# Shaping a nanobody against a gephyrin-like protein

The target is a gephyrin-like protein from a bony vertebrate, and its sequence may represent a single domain. The binder is a nanobody of 119 residues. All structures and binding effects here are computed, and none has been measured.

Target sequence: MQGILDPRPTIIKARLSCDVKLDPRPEYHRCILTWHHQEPLPWAQSTGTQMSSRLMSMRSANGLLMLPPKTEQYVELHKGEVVDVMVIGRL

Starting nanobody: QVQLVESGGGLVQAGGSLRLSCAASGSTVSDNLAGWYRQAPGKQRELVAAILPDGDTLYADSVKGRFTISRDNAKNTVYLQMNSLKPGDTAVYYCNLVEMKGRTLTQYWGQGTQVTVSS

Here is the predicted structure of the unmutated complex.
């Protein structure tokens, strides 16, 4: 029955390519998903994290990085942490 | 209890236009990621358009320039204006709302509205 009952967005797990400071509200950042040889999860690199946004804005984002709100205990996420990414393009 | 109710689907000739509406209750459209997906028979569902809380928008390449997503925060409603429709746009269109509460991601879906484009 699974797979024929409901349409679903493609939300996958990915590893953060860089540390990310969290905002008090959830944030959604365009990102590029890249699979590395022999790694089970892709890496998600936000197109705005390197301050070279002109180069990154010329590349087509294929994902939308979904960041939780910060809390008193968790103000940032670190490189390698597993996060949710919505697929927004062809991989 | 979150409910999404789509409307505005129907039969239209190629080149025509339709406007889909998705009225939300139990959650606020402007605080969340809202979008439209479509699924044609025998195909996987695909993202059509999304609107982020900050108002930024995303579109599938196949609909860019023809479709426009928008919202009316006072009516808590998301819209999809579909222009220059093609037979390949025939599908069931679903409204989607993604809430992120803490680290928990919850998705809500409408029941879908059929769009049929005849040549």

The site spans target strand residues, including Ile11, Tyr28, Arg30, Leu64, Met66, Asp84 and Met86, and loop residues such as Arg8, Thr10, Pro26, Pro68 and Ile88. Numbering runs sequentially along each chain, without an antibody scheme.

Every mutation is in the nanobody, either in its binding loops (CDRs) or its framework. Each candidate is built from and compared with the parent, the best design so far.

## p.Arg103Tyr

Problem: Arg103 in CDR3 rests against target Pro68. What happens with tyrosine there?

Solution: Predicted binding hardly changes, and the parent stays. Tyr103 meets the same proline, so this contact seems to have no need for a charge.

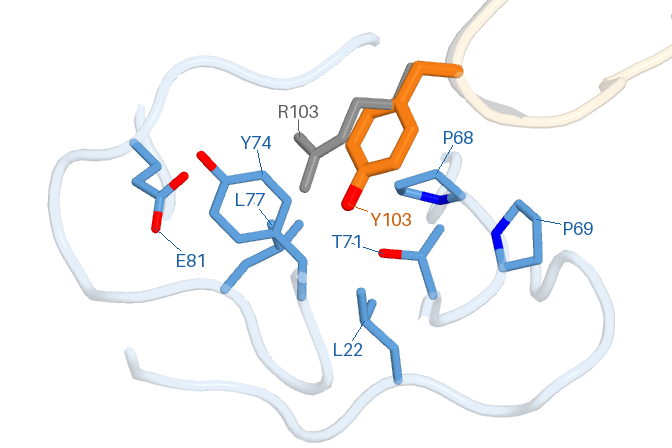
The p.Arg103Tyr mutation near target Pro68, with the old side chain gray, the new one orange and target residues blue. Here and below, any dashes link polar atoms that lie close in one sampled model; only those that persist from model to model count as bonds in the text.

## p.Leu105Arg

Problem: Leu105 in CDR3 touches target Ile11, Met66 and Asp84. How does arginine fare?

Solution: The mutation is predicted to be harmless, but is not kept. Arg105 retains Ile11 and Met66 and forms a salt bridge with Asp84, while binder Met100 reaches target Tyr28. The cost of stripping water from the charges may cancel what their pairing earns.

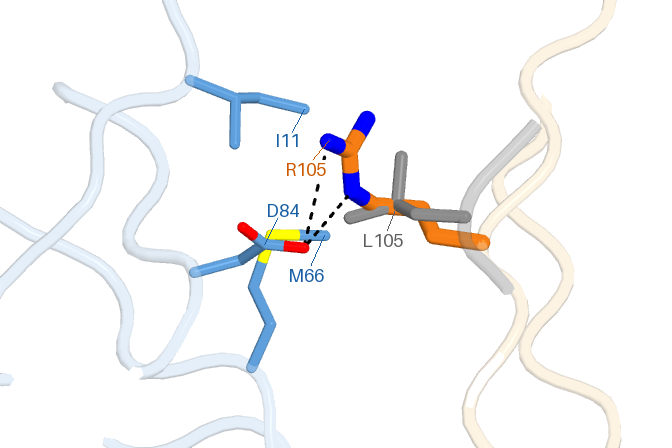
The p.Leu105Arg mutation with target Ile11, Met66 and Asp84.

## p.Gly102Tyr

Problem: Gly102 in CDR3 only grazes target Pro68 and Pro69. Does an aromatic ring make a difference?

Solution: The candidate ranks level with the parent, which remains. Tyr102 reaches target Thr71, and binder Arg103 gains a salt bridge with target Glu81. These additions may be too peripheral to matter.

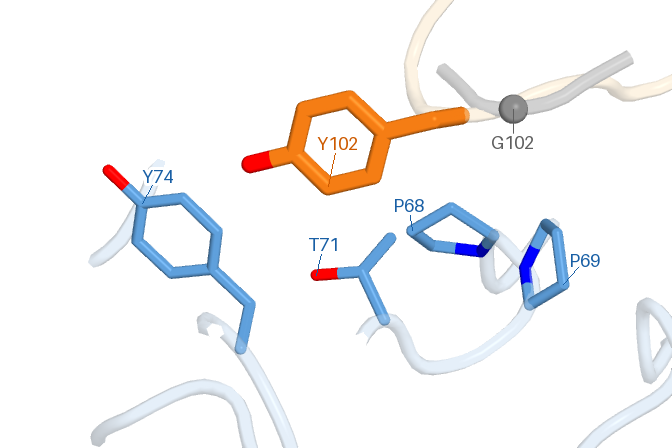
The p.Gly102Tyr mutation with target Pro68, Pro69, Thr71 and Tyr74.

## p.Leu52Arg, p.Thr57Asp and p.Gln107Val

Problem: In CDR2, Leu52 contacts target Tyr28 and Leu64, and Thr57 makes a backbone hydrogen bond to target Arg30. Gln107 in CDR3 touches target Pro9. What do arginine, aspartate and valine do in their places?

Solution: Together they are predicted to impair binding and are dropped. Asp57 and Val107 preserve the old contacts. Arg52 hydrogen-bonds to Tyr28's backbone but leaves Leu64 and brings positive charge close to Arg30, which loses its contacts with binder Asp56 and Leu58. Repulsion is a plausible cause, though no mutation is isolated.

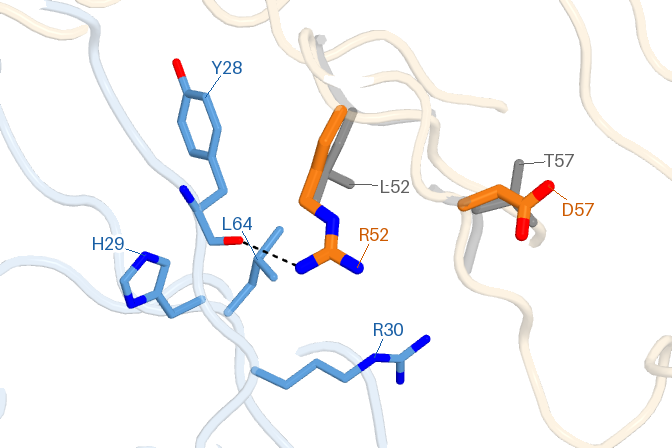
The p.Leu52Arg and p.Thr57Asp mutations with target Tyr28, His29, Arg30 and Leu64.

## p.Asp56Glu

Problem: Asp56 in CDR2 forms a salt bridge with target Arg30. What follows from lengthening the acid by one carbon?

Solution: The change is computed to be favorable, and this candidate becomes the parent. Glu56 keeps the bridge while contacts shift elsewhere. Binder Tyr37 moves from target Pro9 to Thr10, and binder Gln44 and Val98 meet target Arg8 and Ile11, respectively. The binder's Arg45 and Gln107 lose contact with target Pro7 and Pro9. The longer acid may let the nanobody settle differently while still holding Arg30.

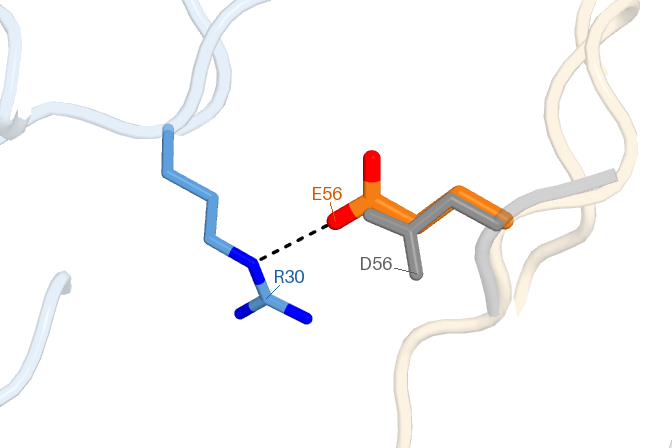
The p.Asp56Glu mutation with target Arg30.

## p.Leu58Ser, p.Gly102Ser and p.Leu105Thr

Problem: Leu58 in CDR2 lies against target Leu64, Gly102 skims target Pro68 and Pro69, and Leu105 meets target Ile11, Met66 and Asp84. How do small polar replacements compare?

Solution: This candidate ranks worse and is set aside. Ser58 leaves Leu64 and only brushes target Arg30 and Ile88, while Ser102 hardly reaches Pro69. Thr105 hydrogen-bonds to Asp84 but gives up Ile11 and Met66. Lost hydrophobic contact probably outweighs the new bond, although the blame cannot be divided.

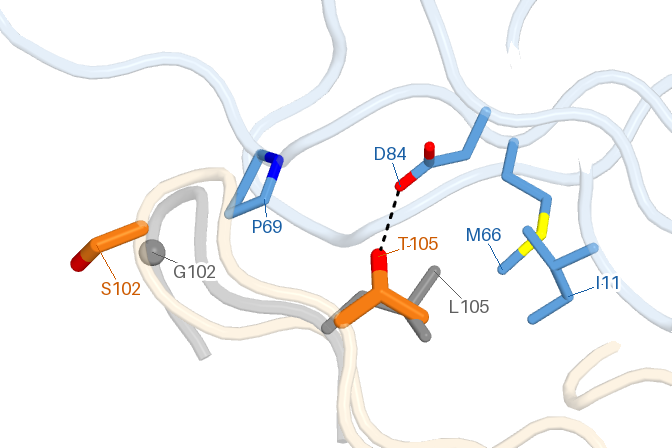
The p.Leu105Thr and p.Gly102Ser mutations with target Ile11, Met66, Pro69 and Asp84.

## p.Leu52Ile, p.Met100Ile and p.Thr104Ile

Problem: Leu52 now touches target Tyr28, and Met100 in CDR3 meets target Pro26, Met66, Leu67 and Pro68. Thr104, also in CDR3, has no lasting target contact. What if all become isoleucine?

Solution: The set is predicted to improve binding and is carried forward. Ile52 stays on Tyr28, Ile100 trades Leu67 for Tyr28, and Ile104 remains unengaged. Leu33 in the binder's CDR1 also gains target Met66. Less flexible, branched side chains may suit this hydrophobic surface, but no single mutation can claim the credit.

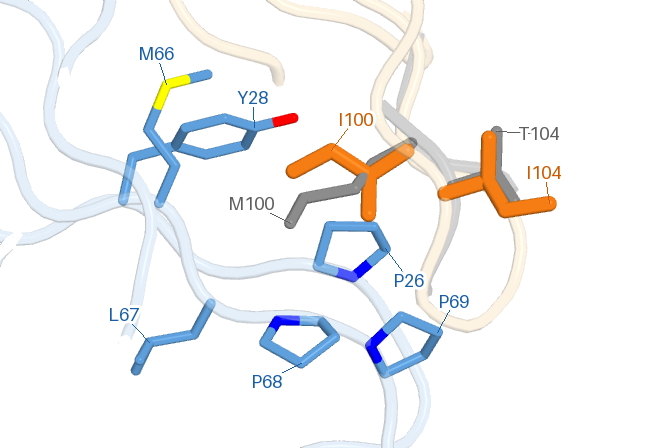
The p.Met100Ile and p.Thr104Ile mutations with target Pro26, Tyr28, Met66, Leu67, Pro68 and Pro69.

## p.Pro53Ala

Problem: Pro53 in CDR2 sits against target Tyr28. How does alanine compare?

Solution: Alanine is predicted to be harmful, so proline stays. Ala53 makes no persistent target contact, and binder Leu33 loses target Met66. Proline often nestles against aromatic rings, and the likely cost is removing that contact without replacing it.

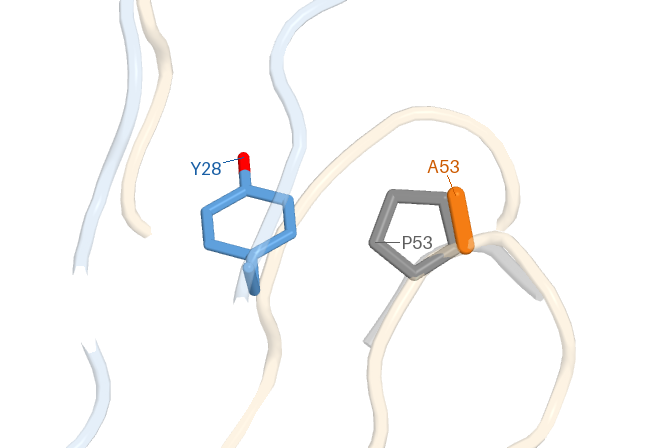
The p.Pro53Ala mutation with target Tyr28.

## p.Leu105Arg in the current parent

Problem: Leu105 still touches target Ile11, Met66 and Asp84. What does arginine do now that the parent has changed?

Solution: This time it is computed to be unfavorable and is rejected. Arg105 makes the same contacts as before, salt bridge included. However, binder Tyr37, Gln107 and Trp109 return to target Pro9, while the binder's contacts from Tyr37 to Thr10, Gln44 to Arg8 and Leu33 to Met66 disappear. Arginine may be disturbing an arrangement that the earlier parent never had.

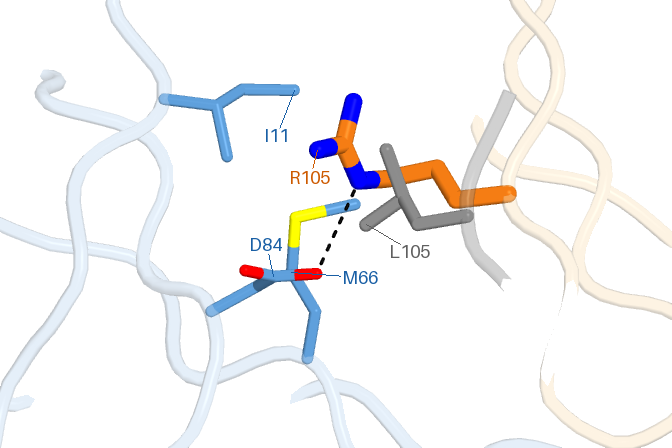
The p.Leu105Arg mutation with target Ile11, Met66 and Asp84.

## p.Leu58Asn, p.Leu105Tyr and p.Gln107Arg

Problem: Leu58 contacts target Leu64 and Ile88, and Leu105 contacts target Ile11, Met66 and Asp84. Gln107 hydrogen-bonds to target Thr10 and touches Ile11. What comes of asparagine, tyrosine and arginine at these positions?

Solution: The combination ranks worse, leaving the parent in place. Asn58 hydrogen-bonds to target Arg30 but loses Leu64, Tyr105 keeps leucine's partners, and Arg107 loses the Thr10 bond. Binder Val98 also parts from Ile11 and Met66. Thinner hydrophobic packing is a reasonable explanation, without singling out any mutation.

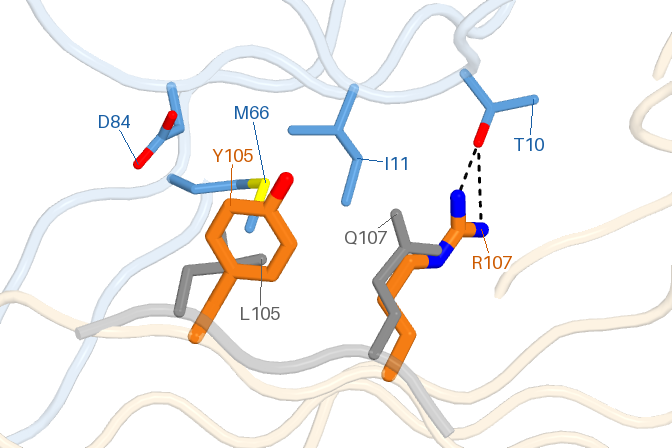
The p.Leu105Tyr and p.Gln107Arg mutations with target Thr10, Ile11, Met66 and Asp84.

## p.Pro53Arg

Problem: Pro53 leans on target Tyr28. What does a long, positive side chain do here?

Solution: It is predicted to be harmless and is not adopted. Arg53 leaves Tyr28, hydrogen-bonds to the backbone of target Pro26 and lies along target Arg25. Unlike alanine, it finds new partners, which may offset both the lost contact and the neighboring like charge.

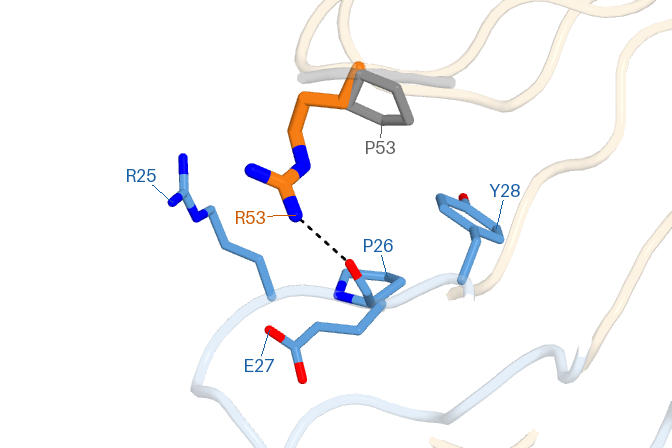
The p.Pro53Arg mutation with target Arg25, Pro26, Glu27 and Tyr28.

## p.Ile52Val

Problem: Ile52 touches target Tyr28. Does removing one carbon matter?

Solution: The computed effect is negligible, and isoleucine stays. Val52 still reaches Tyr28, suggesting that a smaller branched residue suffices. Binder Gln44 loses target Arg8 at no evident cost.

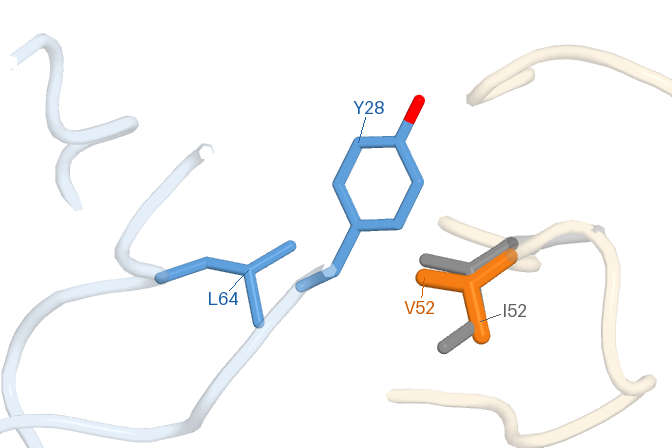
The p.Ile52Val mutation with target Tyr28 and Leu64.

## p.Leu58Arg

Problem: Leu58 rests on target Leu64 and Ile88. What is the effect of arginine?

Solution: It is predicted to impair binding severely and is discarded. The modelled complex is too uncertain to assign new contacts. In the parent's geometry, arginine would put a charge on a hydrophobic patch near target Arg30, a likely mismatch on both grounds.

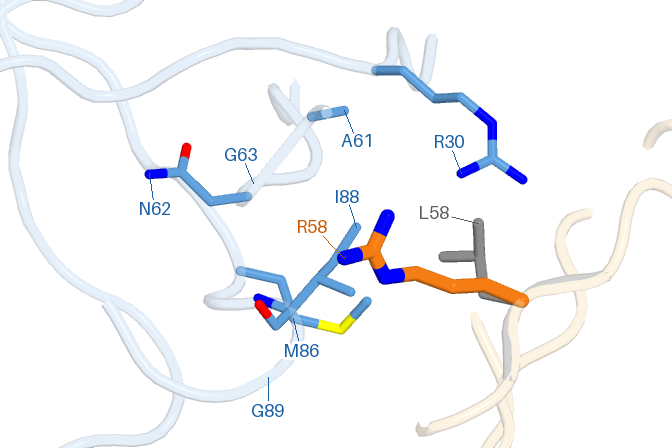
The p.Leu58Arg variant laid onto the parent's pose, with target Arg30, Met86 and Ile88 among the residues drawn.

## p.Pro53Tyr

Problem: Pro53's partner is target Tyr28. How does an aromatic replacement fare?

Solution: The candidate ranks alongside the parent, which is retained. Tyr53 keeps Tyr28, adds target Arg25 and Pro26, and hydrogen-bonds to Pro26's backbone. Meanwhile, binder Leu33 and Leu58 lose target Leu64, and Leu33 loses target Met66, so gains and losses may balance.

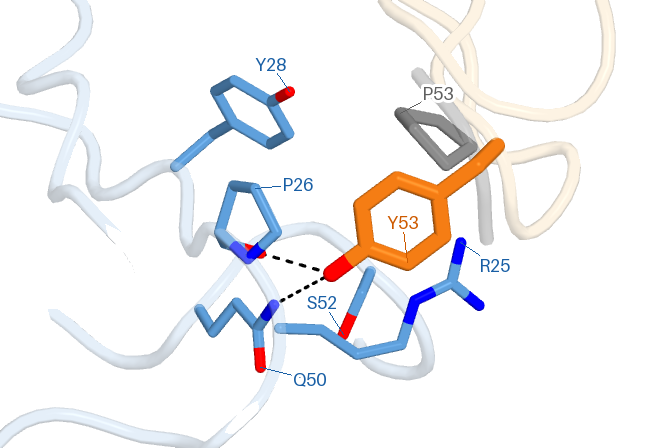
The p.Pro53Tyr mutation with target Arg25, Pro26, Tyr28, Gln50 and Ser52.

## p.Leu33Tyr, p.Pro53Gly and p.Gly102Ser

Problem: Leu33 meets target Tyr28, Leu64, Met66 and Met86. Pro53 also touches Tyr28, and Gly102 grazes target Pro68 and Pro69. What happens with tyrosine, glycine and serine, respectively?

Solution: This candidate ranks far worse and goes no further. Tyr33 retains leucine's partners and adds a backbone hydrogen bond to Tyr28, but Gly53 scarcely reaches that residue and Ser102 has no stable contact. Binder Leu58 loses target Ile88, and framework contacts shift. Glycine may loosen CDR2, and tyrosine's hydroxyl may suit its hydrophobic surroundings poorly, but neither idea is tested alone.

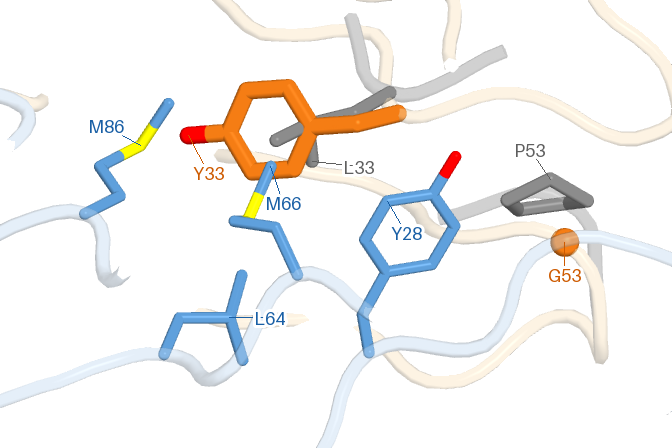
The p.Leu33Tyr and p.Pro53Gly mutations with target Tyr28, Leu64, Met66 and Met86.

## p.Asp31Ala

Problem: Asp31 in CDR1 has no regular partner on the target. Does its charge matter?

Solution: Predicted binding is essentially unchanged, as is the parent. Ala31 is equally unengaged, consistent with a position outside the interface.

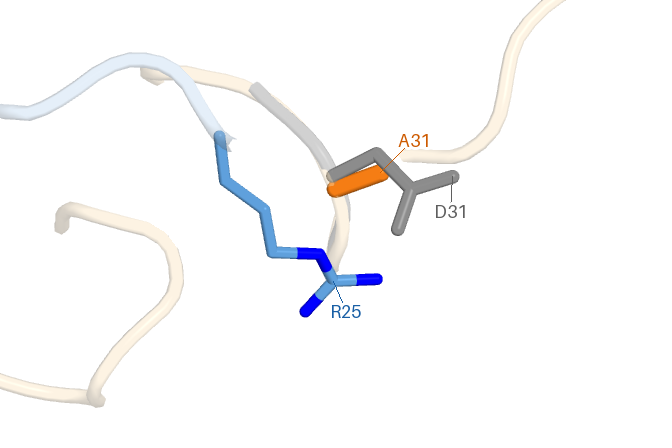
The p.Asp31Ala mutation with target Arg25.

## p.Leu33Phe

Problem: Leu33 sits among target Tyr28, Leu64, Met66 and Met86. What does phenylalanine do there?

Solution: The swap is computed to be neutral and is not kept. Phe33 touches the same residues, and binder Tyr37 gains Met86. There seems to be room for a ring, so bulk alone is unlikely to explain the result of the candidate carrying Tyr33.

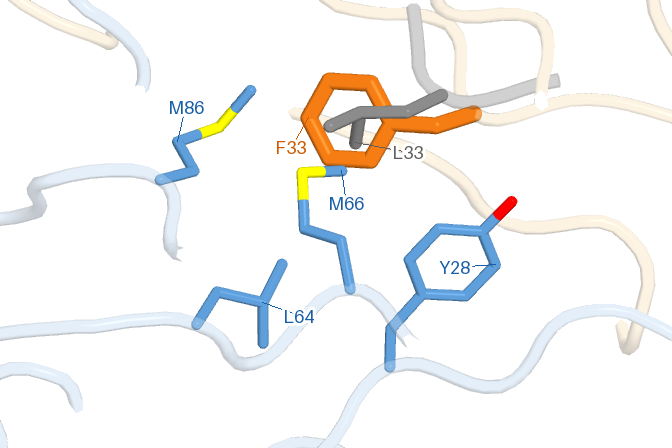
The p.Leu33Phe mutation with target Tyr28, Leu64, Met66 and Met86.

## p.Leu58Ile

Problem: Leu58 contacts target Leu64 and Ile88. How does its isomer compare?

Solution: Isoleucine is predicted to be helpful and joins the parent. Ile58 keeps both partners, while binder Leu33 loses target Leu64 and Met66. The contacts do not explain the gain, though branching nearer the backbone may give a better fit.

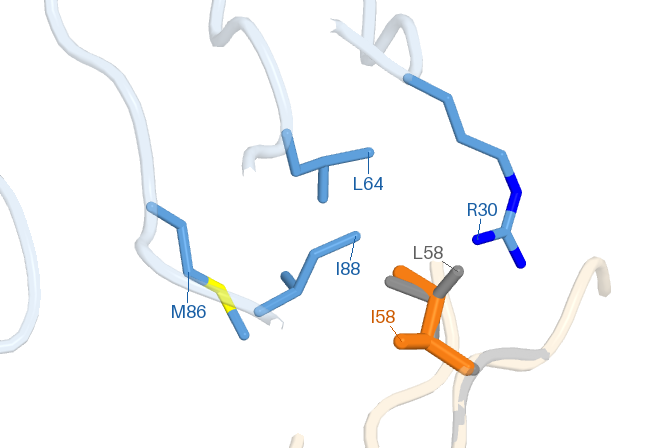
The p.Leu58Ile mutation with target Arg30, Leu64, Met86 and Ile88.

## p.Leu105Trp

Problem: Leu105 lies against target Ile11, Met66 and Asp84. What changes with tryptophan?

Solution: The mutation is predicted to be harmless, and the parent stands. Trp105 leaves Ile11 and reaches target Tyr28 and Leu67, while binder Val98 and Ile100 lose Met66. The large ring appears mainly to redistribute contacts.

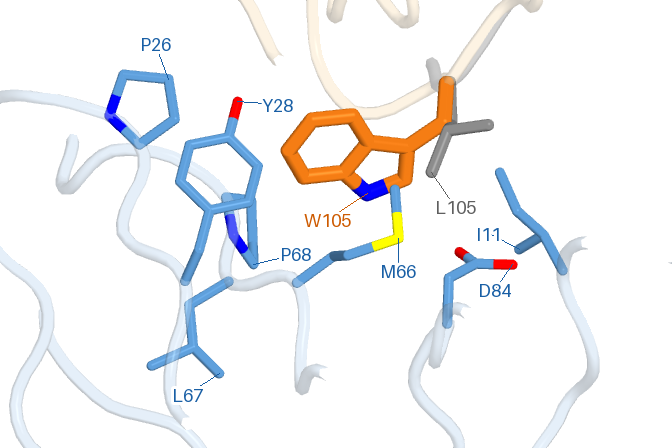
The p.Leu105Trp mutation with target Ile11, Pro26, Tyr28, Met66, Leu67, Pro68 and Asp84.

## The final design

The best design carries p.Leu52Ile, p.Asp56Glu, p.Leu58Ile, p.Met100Ile and p.Thr104Ile. It ranks far better than the starting nanobody, and its interface is predicted with confidence.

Final sequence: QVQLVESGGGLVQAGGSLRLSCAASGSTVSDNLAGWYRQAPGKQRELVAAIIPDGETIYADSVKGRFTISRDNAKNTVYLQMNSLKPGDTAVYYCNLVEIKGRILTQYWGQGTQVTVSS

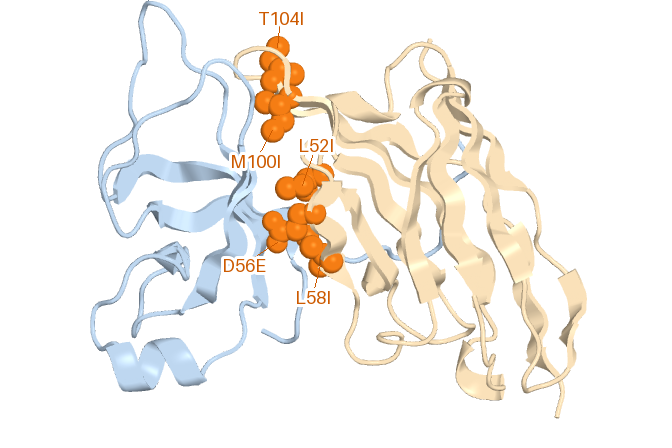
The whole final complex, with the target pale blue, the binder pale orange and side chains that differ from the start as orange spheres.

## What this target wants from a binder

The predictions favor hydrophobic coverage of the target's strands. Binder Leu33, Ile52, Pro53 and Ile100 gather around target Tyr28. Binder Ile58 covers target Leu64 and Ile88, while binder Val98 and Leu105 cover target Ile11 and Met66. Isoleucine is preferred at 58, and valine at 52, phenylalanine at 33 and tryptophan at 105 are tolerated without gain. Position 53 seems to need a side chain that reaches the target, as proline, arginine and tyrosine do.

Polar contacts flank this patch. Target Arg30 pairs with an acid at binder position 56, preferably glutamate, and takes a backbone hydrogen bond from binder Thr57. In the final model, binder Gln107 hydrogen-bonds to target Thr10, and framework Gln44 and Arg45 hold target Arg8.

The predictions argue most strongly against arginine at 58. They also disfavor alanine at 53 and, once the other mutations are in place, arginine at 105. Combined mutations add more tentative warnings against positive charge at 52, glycine at 53 and small polar residues at 58 or 105. The single changes at 31, 102 and 103 make little difference, and the computed gains here all come from modest changes of length and shape.